# Stepwise edits to an antibody Fv against an N-acetyltransferase

The target is [ribosomal protein bS18]-alanine N-acetyltransferase from Clostridia.

Target sequence: MMIRPMQESDLSTILEIEHACFPAPWAPQSFVSELRDNEYARYFCLEHEGNIIGYMGLWFILEEGHITNVAIAPGYQGMGGGEFLMRSVIDLMVKEGMERMTLEVRASNVSAQRLYERLGFATAGVRKGYYSDNREDALIMWLDIGKE

Starting antibody Fv, heavy chain (H:) and light chain (L:), each numbered sequentially: VH: EVQLQQSGPELVQPGASVKISCKTSGYTFDFFTMHWVKQSHGKSLEWIGGIKQHNGETSYKQSFKDKATLTVDKSSSTAYMELNSLTSEDSAVYYCATLAFKYWGQGTLVTVSA VL: DILLTQSPAILSVSPGERVSFSCRASQSIEISLHWFQQRINGSPRLLIEYADISISGIPSRFSGSGSGTDFTLTINSVESEDIADYYCQQLYSTPTTFGSGTKLEIK

Co-folded model of the target and the binder:
Amino acid sequence: MMIRPMQESDLSTILEIEHACFPAPWAPQSFVSELRDNEYARYFCLEHEGNIIGYMGLWFILEEGHITNVAIAPGYQGMGGGEFLMRSVIDLMVKEGMERMTLEVRASNVSAQRLYERLGFATAGVRKGYYSDNREDALIMWLDIGKE
Amino acid sequence: EVQLQQSGPELVQPGASVKISCKTSGYTFDFFTMHWVKQSHGKSLEWIGGIKQHNGETSYKQSFKDKATLTVDKSSSTAYMELNSLTSEDSAVYYCATLAFKYWGQGTLVTVSA
Amino acid sequence: DILLTQSPAILSVSPGERVSFSCRASQSIEISLHWFQQRINGSPRLLIEYADISISGIPSRFSGSGSGTDFTLTINSVESEDIADYYCQQLYSTPTTFGSGTKLEIK
């Protein structure tokens, strides 16, 4: 497995993964605007055997990484790809000066929460009714990058 | 490199059925939609339907719901389209395509004789 | 279903000329339009995805533009190998649909 920056030429594959993973997937134009127009955006592909099997995006603002999406294609979940992708991106962003990272996760998504806890994230708050599809609560989680 | 290899040409009688195969190599088969497209002689392309390769879920253009049946065999990385009750109007080249139509098979000519 | 209207049906140009292909959608499809080349006896070949995104291995003389309902494929300097039919496709809604095509001829 390896990671690399997302390119516009990846869009077809990213959209297949997006539609398979999320009930309210982003439109193609949303990804294009992130790649072309948002200077804070950082998007990465996870590759396995020459194929894209996942992606991750964040907004890097000053010293904070704000995760927008993390997705692993169906059939590749449970292979450690999500952990590899996030550790690799965290390492890159720390080299760019990131000091902390945050995300929102569904209260019902226990497997994702356990992954984030293994990576060092901790729950810092709850946003009630955050998800528009079912009005589910979001857990707000933070990762704090310690200095040696 | 991604390659889609289709079964060879078919010459069939009216009323028969035909099953066209599309074998994939050069990528993981599991999460892409496989699409099927008809092209009648001298005409444009017409989408027949698609099958999600990881779970077998299908969608069809309404005019093909009673004509085409799409299946997959994950163990052989092969998708299939069966066309039933053939008439001369079904004579066409049939393509498989995947990854949002980025990769196409070579096409399978189906000729329905009188 | 979303109708794609391609014009003209036939373009006849000399080598080295700039040529443009038109595709108009019956409703807004945002950027969800692909362009294909099909040579005689060949399979469709994706040239441009999502209106203006280039495909690896496609010559740089091919480019796309447009959004909403009006889309253009351009060949900056036509070569003899570009003799083919050209199709647009919308992926905005199901069923996905194709235009009727434009044939490119070289004088």
């Amino acid at each position: 497995m390896m990671i690399r920056p997302m390119q516009e030429s990846d869009l077809s594959t990213i959209l297949e993964i997006e539609h398979a993973c999320f009930p309210a997937p982003w439109a193609p134009q949303s990804f294009v605007s992130e790649l072309r127009d948002n200077e804070y955006a950082r998007y990465f592909c996870l590759e396995h055997e020459g194929n894209i099997i996942g992606y991750m995006g964040l907004w890097f603002i000053l010293e904070e990484g704000h995760i927008t999406n993390v997705a692993i294609a169906p059939g590749y979940q449970g292979m450690g790809g999500g952990e590899f992708l996030m550790r690799s991106v965290i390492d890159l962003m720390v080299k760019e000066g990131m000091e902390r990272m945050t995300l929102e996760v569904r209260a019902s998504n226990v497997s994702a929460q356990r992954l984030y806890e293994r990576l060092g994230f901790a729950t810092a708050g709850v946003r009630k009714g955050y998800y528009s599809d079912n009005r589910e609560d979001a857990l707000i989680m933070w990762l704090d990058i310690g200095k040696e | 490199e991604v390659q889609l290899q289709q079964s060879g040409p078919e010459l069939v009688q009216p009323g028969a059925s035909v099953k066209i195969s599309c074998k994939t190599s050069g990528y993981t088969f599991d999460f892409f939609t496989m699409h099927w497209v008809k092209q009648s002689h001298g005409k444009s392309l017409e989408w027949i339907g698609g099958i999600k390769q990881h779970n077998g879920e299908t969608s069809y253009k309404q005019s093909f719901k009673d004509k085409a049946t799409l299946t997959v065999d994950k163990s052989s990385s092969t998708a299939y389209m069966e066309l039933n009750s053939l008439t001369s109007e079904d004579s066409a080249v049939y393509y498989c395509a995947t990854l949002a139509f980025k990769y196409w098979g070579q096409g399978t000519l189906v000729t329905v004789s009188a | 279903d979303i109708l794609l209207t391609q014009s003209p049906a036939i373009l006849s140009v000399s080598p080295g000329e700039r040529v443009s292909f038109s595709c108009r959608a019956s409703q807004s499809i945002e950027i969800s339009l692909h362009w294909f080349q099909q040579r005689i006896n060949g399979s469709p070949r994706l040239l441009i995805e999502y209106a203006d995104i280039s495909i690896s291995g496609i010559p740089s003389r091919f480019s796309g533009s447009g959004s909403g309902t009006d889309f253009t494929l351009t060949i900056n300097s036509v070569e003899s190998e570009d003799i083919a039919d050209y199709y647009c496709q919308q992926l905005y809604s199901t069923p996905t649909t194709f235009g009727s095509g434009t044939k490119l001829e070289i004088k």

Every structure here is a computed model, and every verdict on binding was drawn from those models, not from a laboratory measurement.

## Trial 1: H: Y to T at position 27, with H: T to V at position 33

These two CDR-H1 edits to the starting design left predicted binding about level, so the starting design remained the current lead. H:Y27 had rested against target N51, and the smaller T27 kept only a marginal contact there. V33 gained a backbone H-bond to target E16, where T33 had made only slight contact. That gain may have offset the lost contact at N51, but the paired edits cannot be separated.

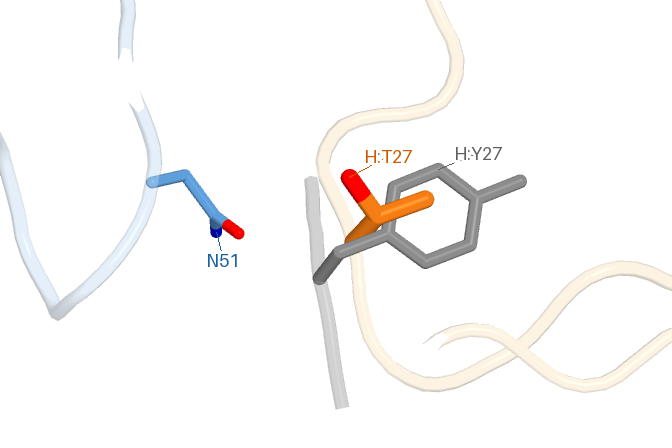
H:Y27T beside target N51, with the old side chain in gray, the new one in orange and the target in blue. In every panel, a dashed line is a polar contact in that particular model; only those that persist from model to model count as bonds in the text.

## Trial 2: H: L to Y at position 99, with L: E to Y at position 49

Predicted binding was far weaker with this pair, and neither edit was kept. H:L99, in CDR-H3, had sat against target T13, while L:E49, a framework residue, had H-bonded to target S12. The model could not place either new tyrosine with confidence. Y differs from L in polarity and from E in charge, so both original contacts were probably compromised, though the trial doesn't show which edit cost more.

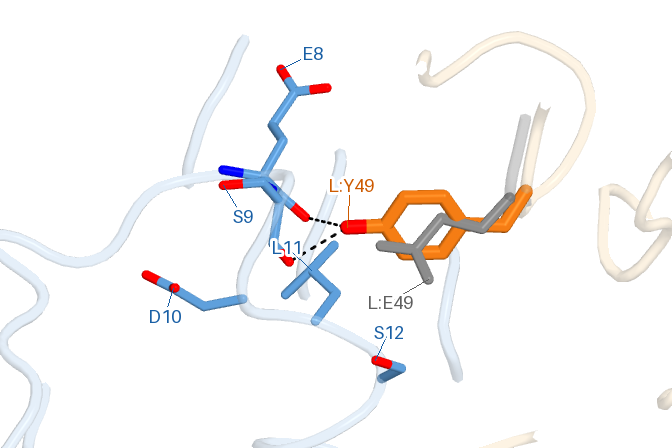
L:E49Y near target E8, S9, D10, L11 and S12.

## Trial 3: L: E to D at position 30

This CDR-L1 edit made almost no difference to the prediction, and the current lead stood. L:E30 had touched target A27 and Q29 only lightly; D30 kept a light contact with Q29 alone. The acid is one carbon shorter but carries the same charge, and there was little contact to lose, which probably explains the level result.

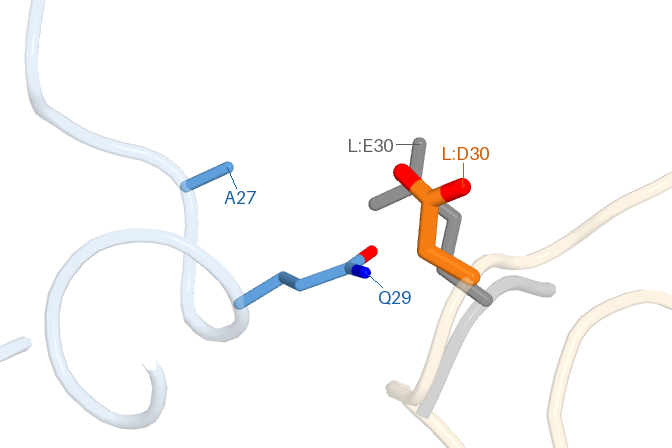
L:E30D near target A27 and Q29.

## Trial 4: H: T to N at position 28

Predicted binding held steady, and the edit was not carried forward. In CDR-H1, H:T28 had both H-bonded to target Y76 and lain against it. N28 did the same. Both side chains are small, polar and uncharged, so the swap plausibly preserved what mattered here.

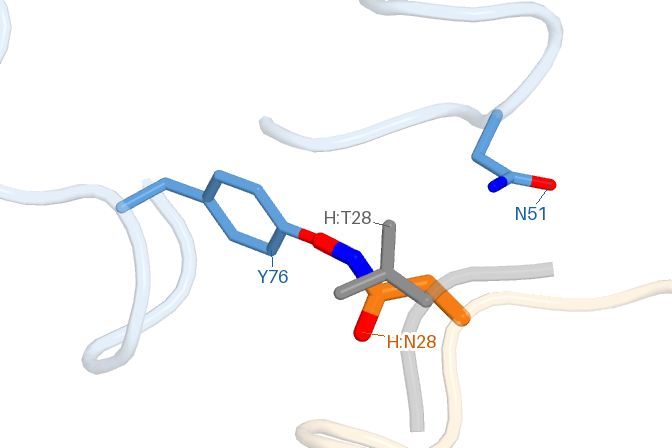
H:T28N near target N51 and Y76.

## Trial 5: L: D to V at position 52

The predicted loss was large, and D52 stayed. This CDR-L2 residue had formed a salt bridge with target R36. V52 still lay against R36, but it has no charge to pair with the arginine. Losing that charge pairing is the likeliest reason for the drop.

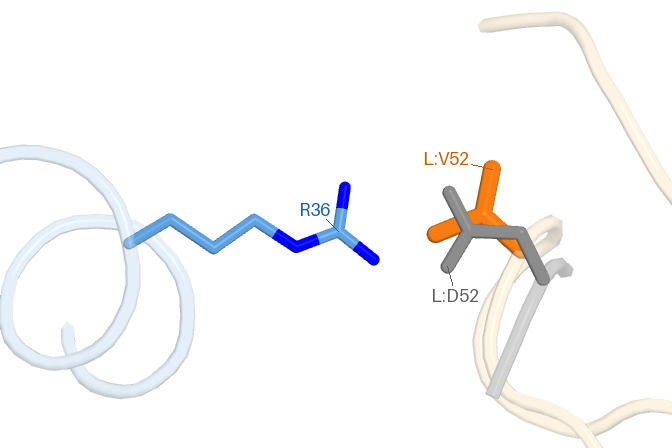
L:D52V beside target R36.

## Trial 6: L: E to V at position 49, with L: S to T at position 54

The pair came out behind in the prediction, and neither edit was kept. V49 had no lasting contact with the target, so the H-bond from E49 to target S12 was gone. At position 54, in CDR-L2, T touched target S9 as slightly as S had. Contacts also disappeared elsewhere, including H:H54 with P74 and H:L99 with T13. The lost H-bond is a plausible cause, since V cannot form one through its side chain, but the edits were not tested apart.

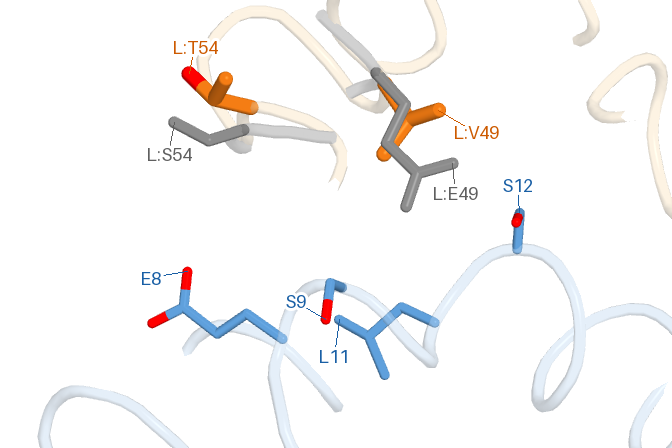
L:E49V and L:S54T near target E8, S9, L11 and S12.

## Trial 7: H: T to D at position 28

There was no real change in predicted binding, and T28 remained in the current lead. D28 kept the H-bond to target Y76 but lost the broader contact with its side chain. With N also neutral here, a small polar residue able to H-bond seems to be enough, and the added negative charge brought no predicted benefit.

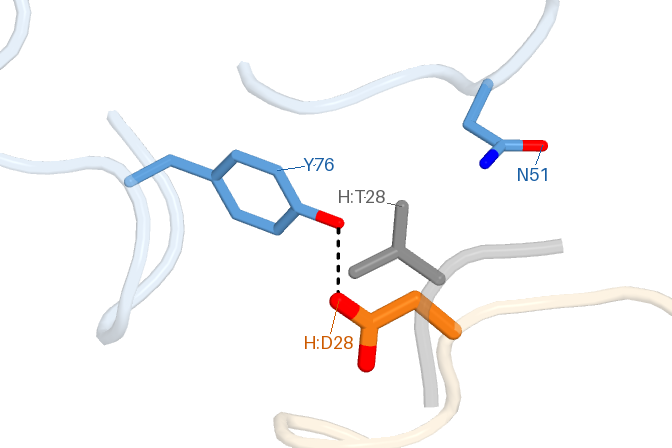
H:T28D near target N51 and Y76.

## Trial 8: L: I to E at position 53

Predicted binding fell sharply, and I53 was retained. In CDR-L2, this isoleucine had rested against target E8. E53 stayed close to E8, now placing two negative charges near each other, although it also formed a salt bridge with target R36. The repulsion probably outweighed the new pairing, especially as L:D52 already served R36.

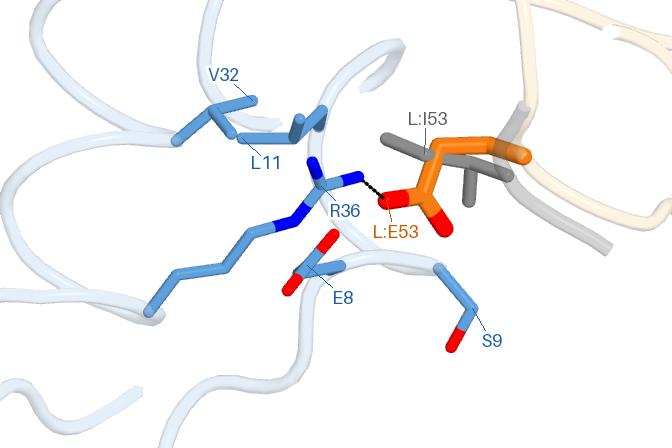
L:I53E near target E8, S9, L11, V32 and R36.

## Trial 9: L: S to L at position 32

This CDR-L1 edit was predicted to bind far worse, and it was dropped. L:S32 had made only slight contact with target P28, and the model gave L32 no reliable position. The bulkier leucine may not have fitted, but the listed contacts do not account for so large a loss.

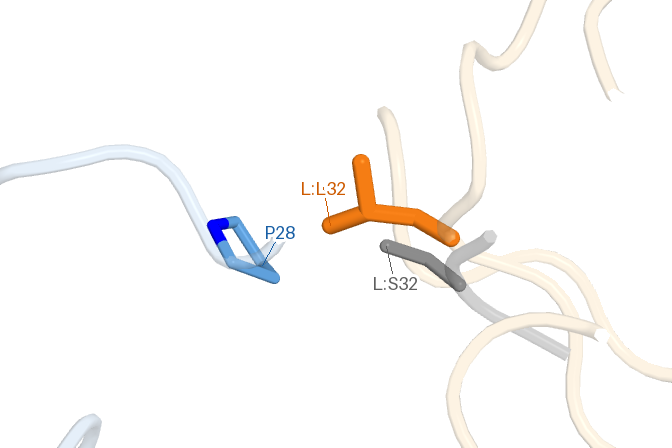
L:S32L near target P28.

## Trial 10: H: F to Y at position 31

The prediction was essentially unchanged, and F31 stayed. In CDR-H1, F31 had lain against target I17, A73 and Y76. Y31 kept those contacts, added T13 and E16, and formed an H-bond to the backbone of target I52. Meanwhile H:L99 lost its contact with T13. The aromatic ring was conserved, but the extra contacts brought no predicted gain, and the lost one may be part of the reason.

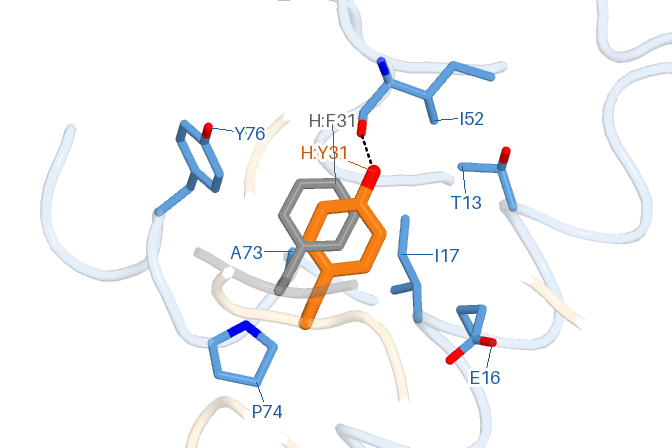
H:F31Y near target T13, E16, I17, I52, A73, P74 and Y76.

## Trial 11: H: F to Y at position 101, with L: Y to W at position 50

The pair was predicted to bind better, so both edits were carried forward into a new current lead. H:101, in CDR-H3, had no stable target contact before or after. In CDR-L2, L:Y50 had covered target L11, S12, L15 and P28; W50 stayed against L11, L15 and P28 and added an H-bond to S12. The larger aromatic ring, which can also H-bond, is the more visible candidate for the gain, but the edits were never separated.

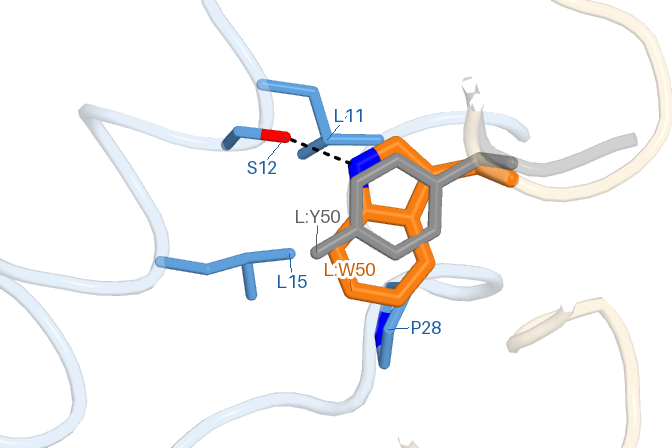
L:Y50W near target L11, S12, L15 and P28.

## Trial 12: H: F to A at position 32

Predicted binding improved again, and A32 joined the current lead. In CDR-H1, F32 had pressed against target T13 and E16, whereas A32 touched only E16. In exchange, H:L99 gained a backbone H-bond to E16 and side-chain contact with it, and H:H54 reached A20. H:F31 lost its contact with Y76. Removing a bulky ring may have let neighboring residues settle closer to the target.

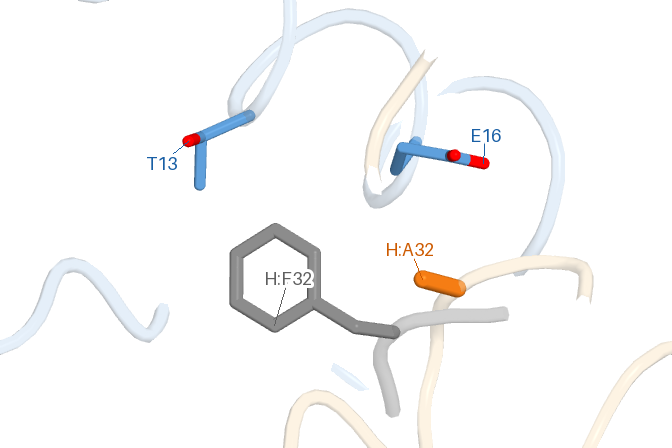
H:F32A near target T13 and E16.

## Trial 13: L: I to Q at position 53

Q53 was predicted to bind worse, though the fall was smaller than with E, and I53 stayed. The new side chain H-bonded to target E8, where I53 had made nonpolar contact. Q carries no charge, so repulsion cannot explain this loss; position 53 may simply favor a nonpolar side chain.

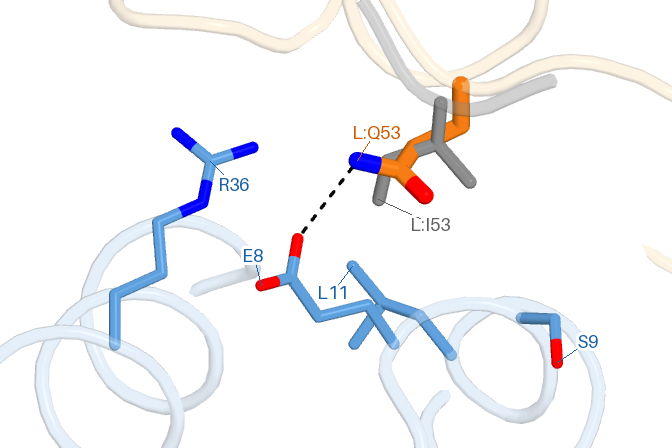
L:I53Q near target E8, S9, L11 and R36.

## Trial 14: L: W to T at position 50

The predicted effect was strongly negative, and W50 was kept. T50 touched only target L11, giving up L15, P28 and the H-bond to S12. A small side chain probably cannot cover the surface that the large aromatic had reached.

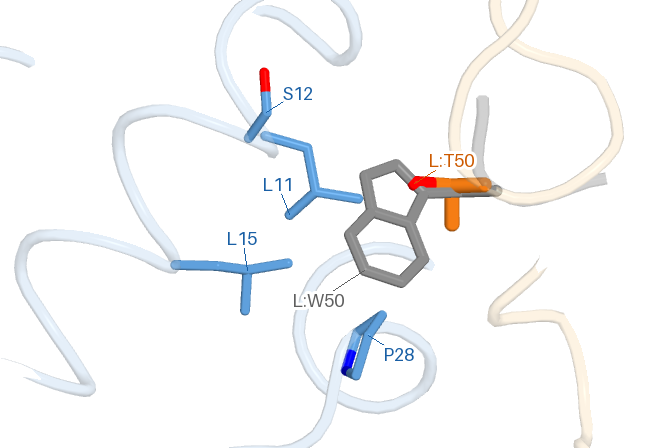
L:W50T near target L11, S12, L15 and P28.

## Trial 15: H: A to M at position 100

This CDR-H3 edit came out ahead in the prediction, and M100 was carried forward in a new current lead. A100 had touched target S12 and made a backbone H-bond to E16. M100 kept both and extended to L15, E16 and H19. The longer, nonpolar side chain likely buried more of the target's helical surface.

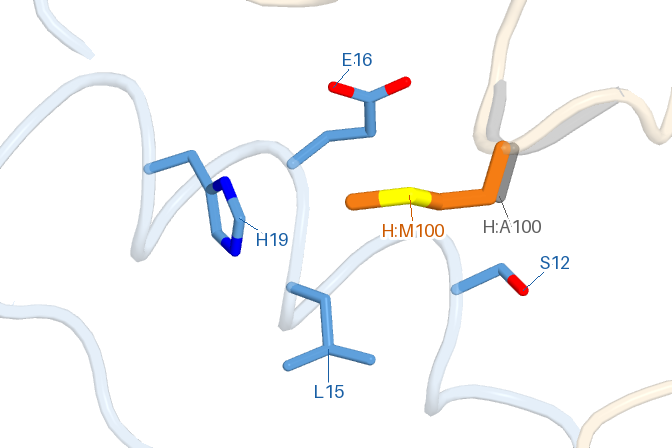
H:A100M near target S12, L15, E16 and H19.

## Trial 16: H: F to N at position 29, with L: E to F at position 49

Together these edits weakened predicted binding, and neither was kept. In CDR-H1, F29 had touched target T13 only in passing, and N29 held no stable contact. F49 lay against target S9 and S12 but lost the H-bond that E49 made to S12; L:W50 lost its H-bond to S12 too. The loss of polar pairing at S12 may explain the result, though the contribution of position 29 is unknown.

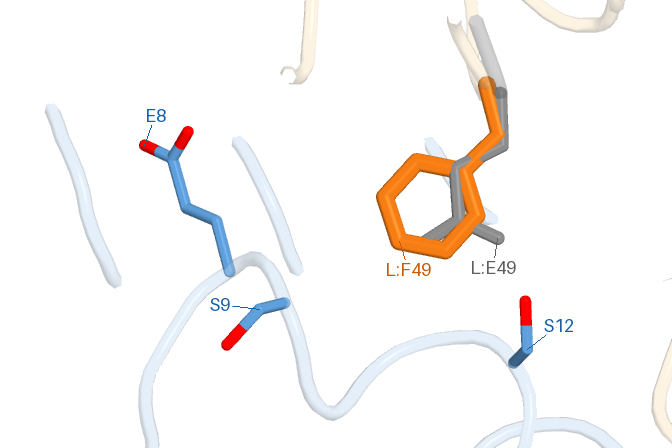
L:E49F near target E8, S9 and S12.

## Trial 17: H: H to Y at position 54

Predicted binding was nearly identical, and H54 remained. In CDR-H2, H54 had rested against target A20 and P74. Y54 kept both contacts and added an H-bond to the backbone of A20. Both are flat aromatic side chains, so the similar contacts fit the similar result; the added H-bond brought no clear predicted advantage.

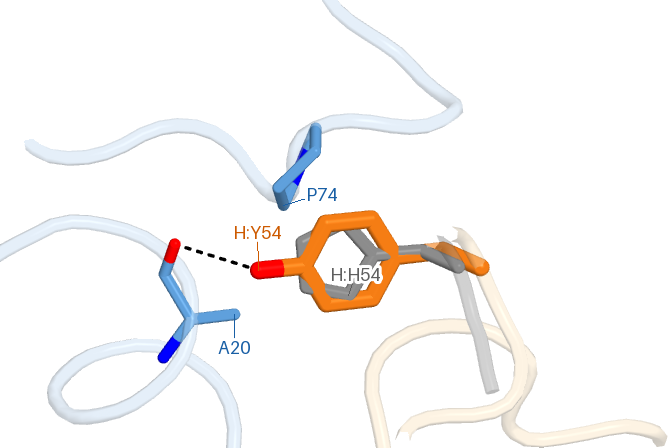
H:H54Y near target A20 and P74.

## The final design

The overall best was the lead from trial 15, with Y101, A32 and M100 in the heavy chain and W50 in the light chain. Its predicted binding was far stronger than that of the starting design.

Final sequence: VH: EVQLQQSGPELVQPGASVKISCKTSGYTFDFATMHWVKQSHGKSLEWIGGIKQHNGETSYKQSFKDKATLTVDKSSSTAYMELNSLTSEDSAVYYCATLMYKYWGQGTLVTVSA VL: DILLTQSPAILSVSPGERVSFSCRASQSIEISLHWFQQRINGSPRLLIEWADISISGIPSRFSGSGSGTDFTLTINSVESEDIADYYCQQLYSTPTTFGSGTKLEIK

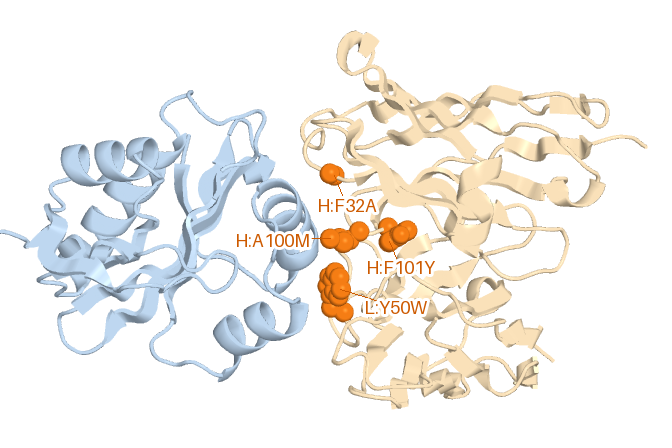
The whole final complex, with the target in pale blue, the binder in pale orange, and side chains that differ from the start shown as orange spheres.

## What this target wants from a binder

The predictions favor a binder that covers the helical surface around target L11, S12, L15 and E16 while pairing with R36. L:50 needs a large aromatic: W was in the best design, and T was far worse. L:52 should keep its negative charge opposite R36, as V was costly. L:53 favors nonpolar I beside E8; Q was worse and E worse still.

L:E49 appears worth keeping for its H-bond to S12. Y, V and F all accompanied predicted losses, but each arrived with another edit. L:S32 is best left small, since L was strongly disfavored.

In the heavy chain, the predictions favor a small residue at position 32 and a long, nonpolar one at 100. L99 touches T13 and E16 in the final model; Y there was tried only in a losing pair, so its own effect is uncertain. Positions 28, 31 and 54 tolerated similar side chains, as did L:30, so they offer room for variation but little predicted gain from the swaps tried. The main things to avoid are negative charge beside E8, loss of charge opposite R36, and a small side chain at L:50.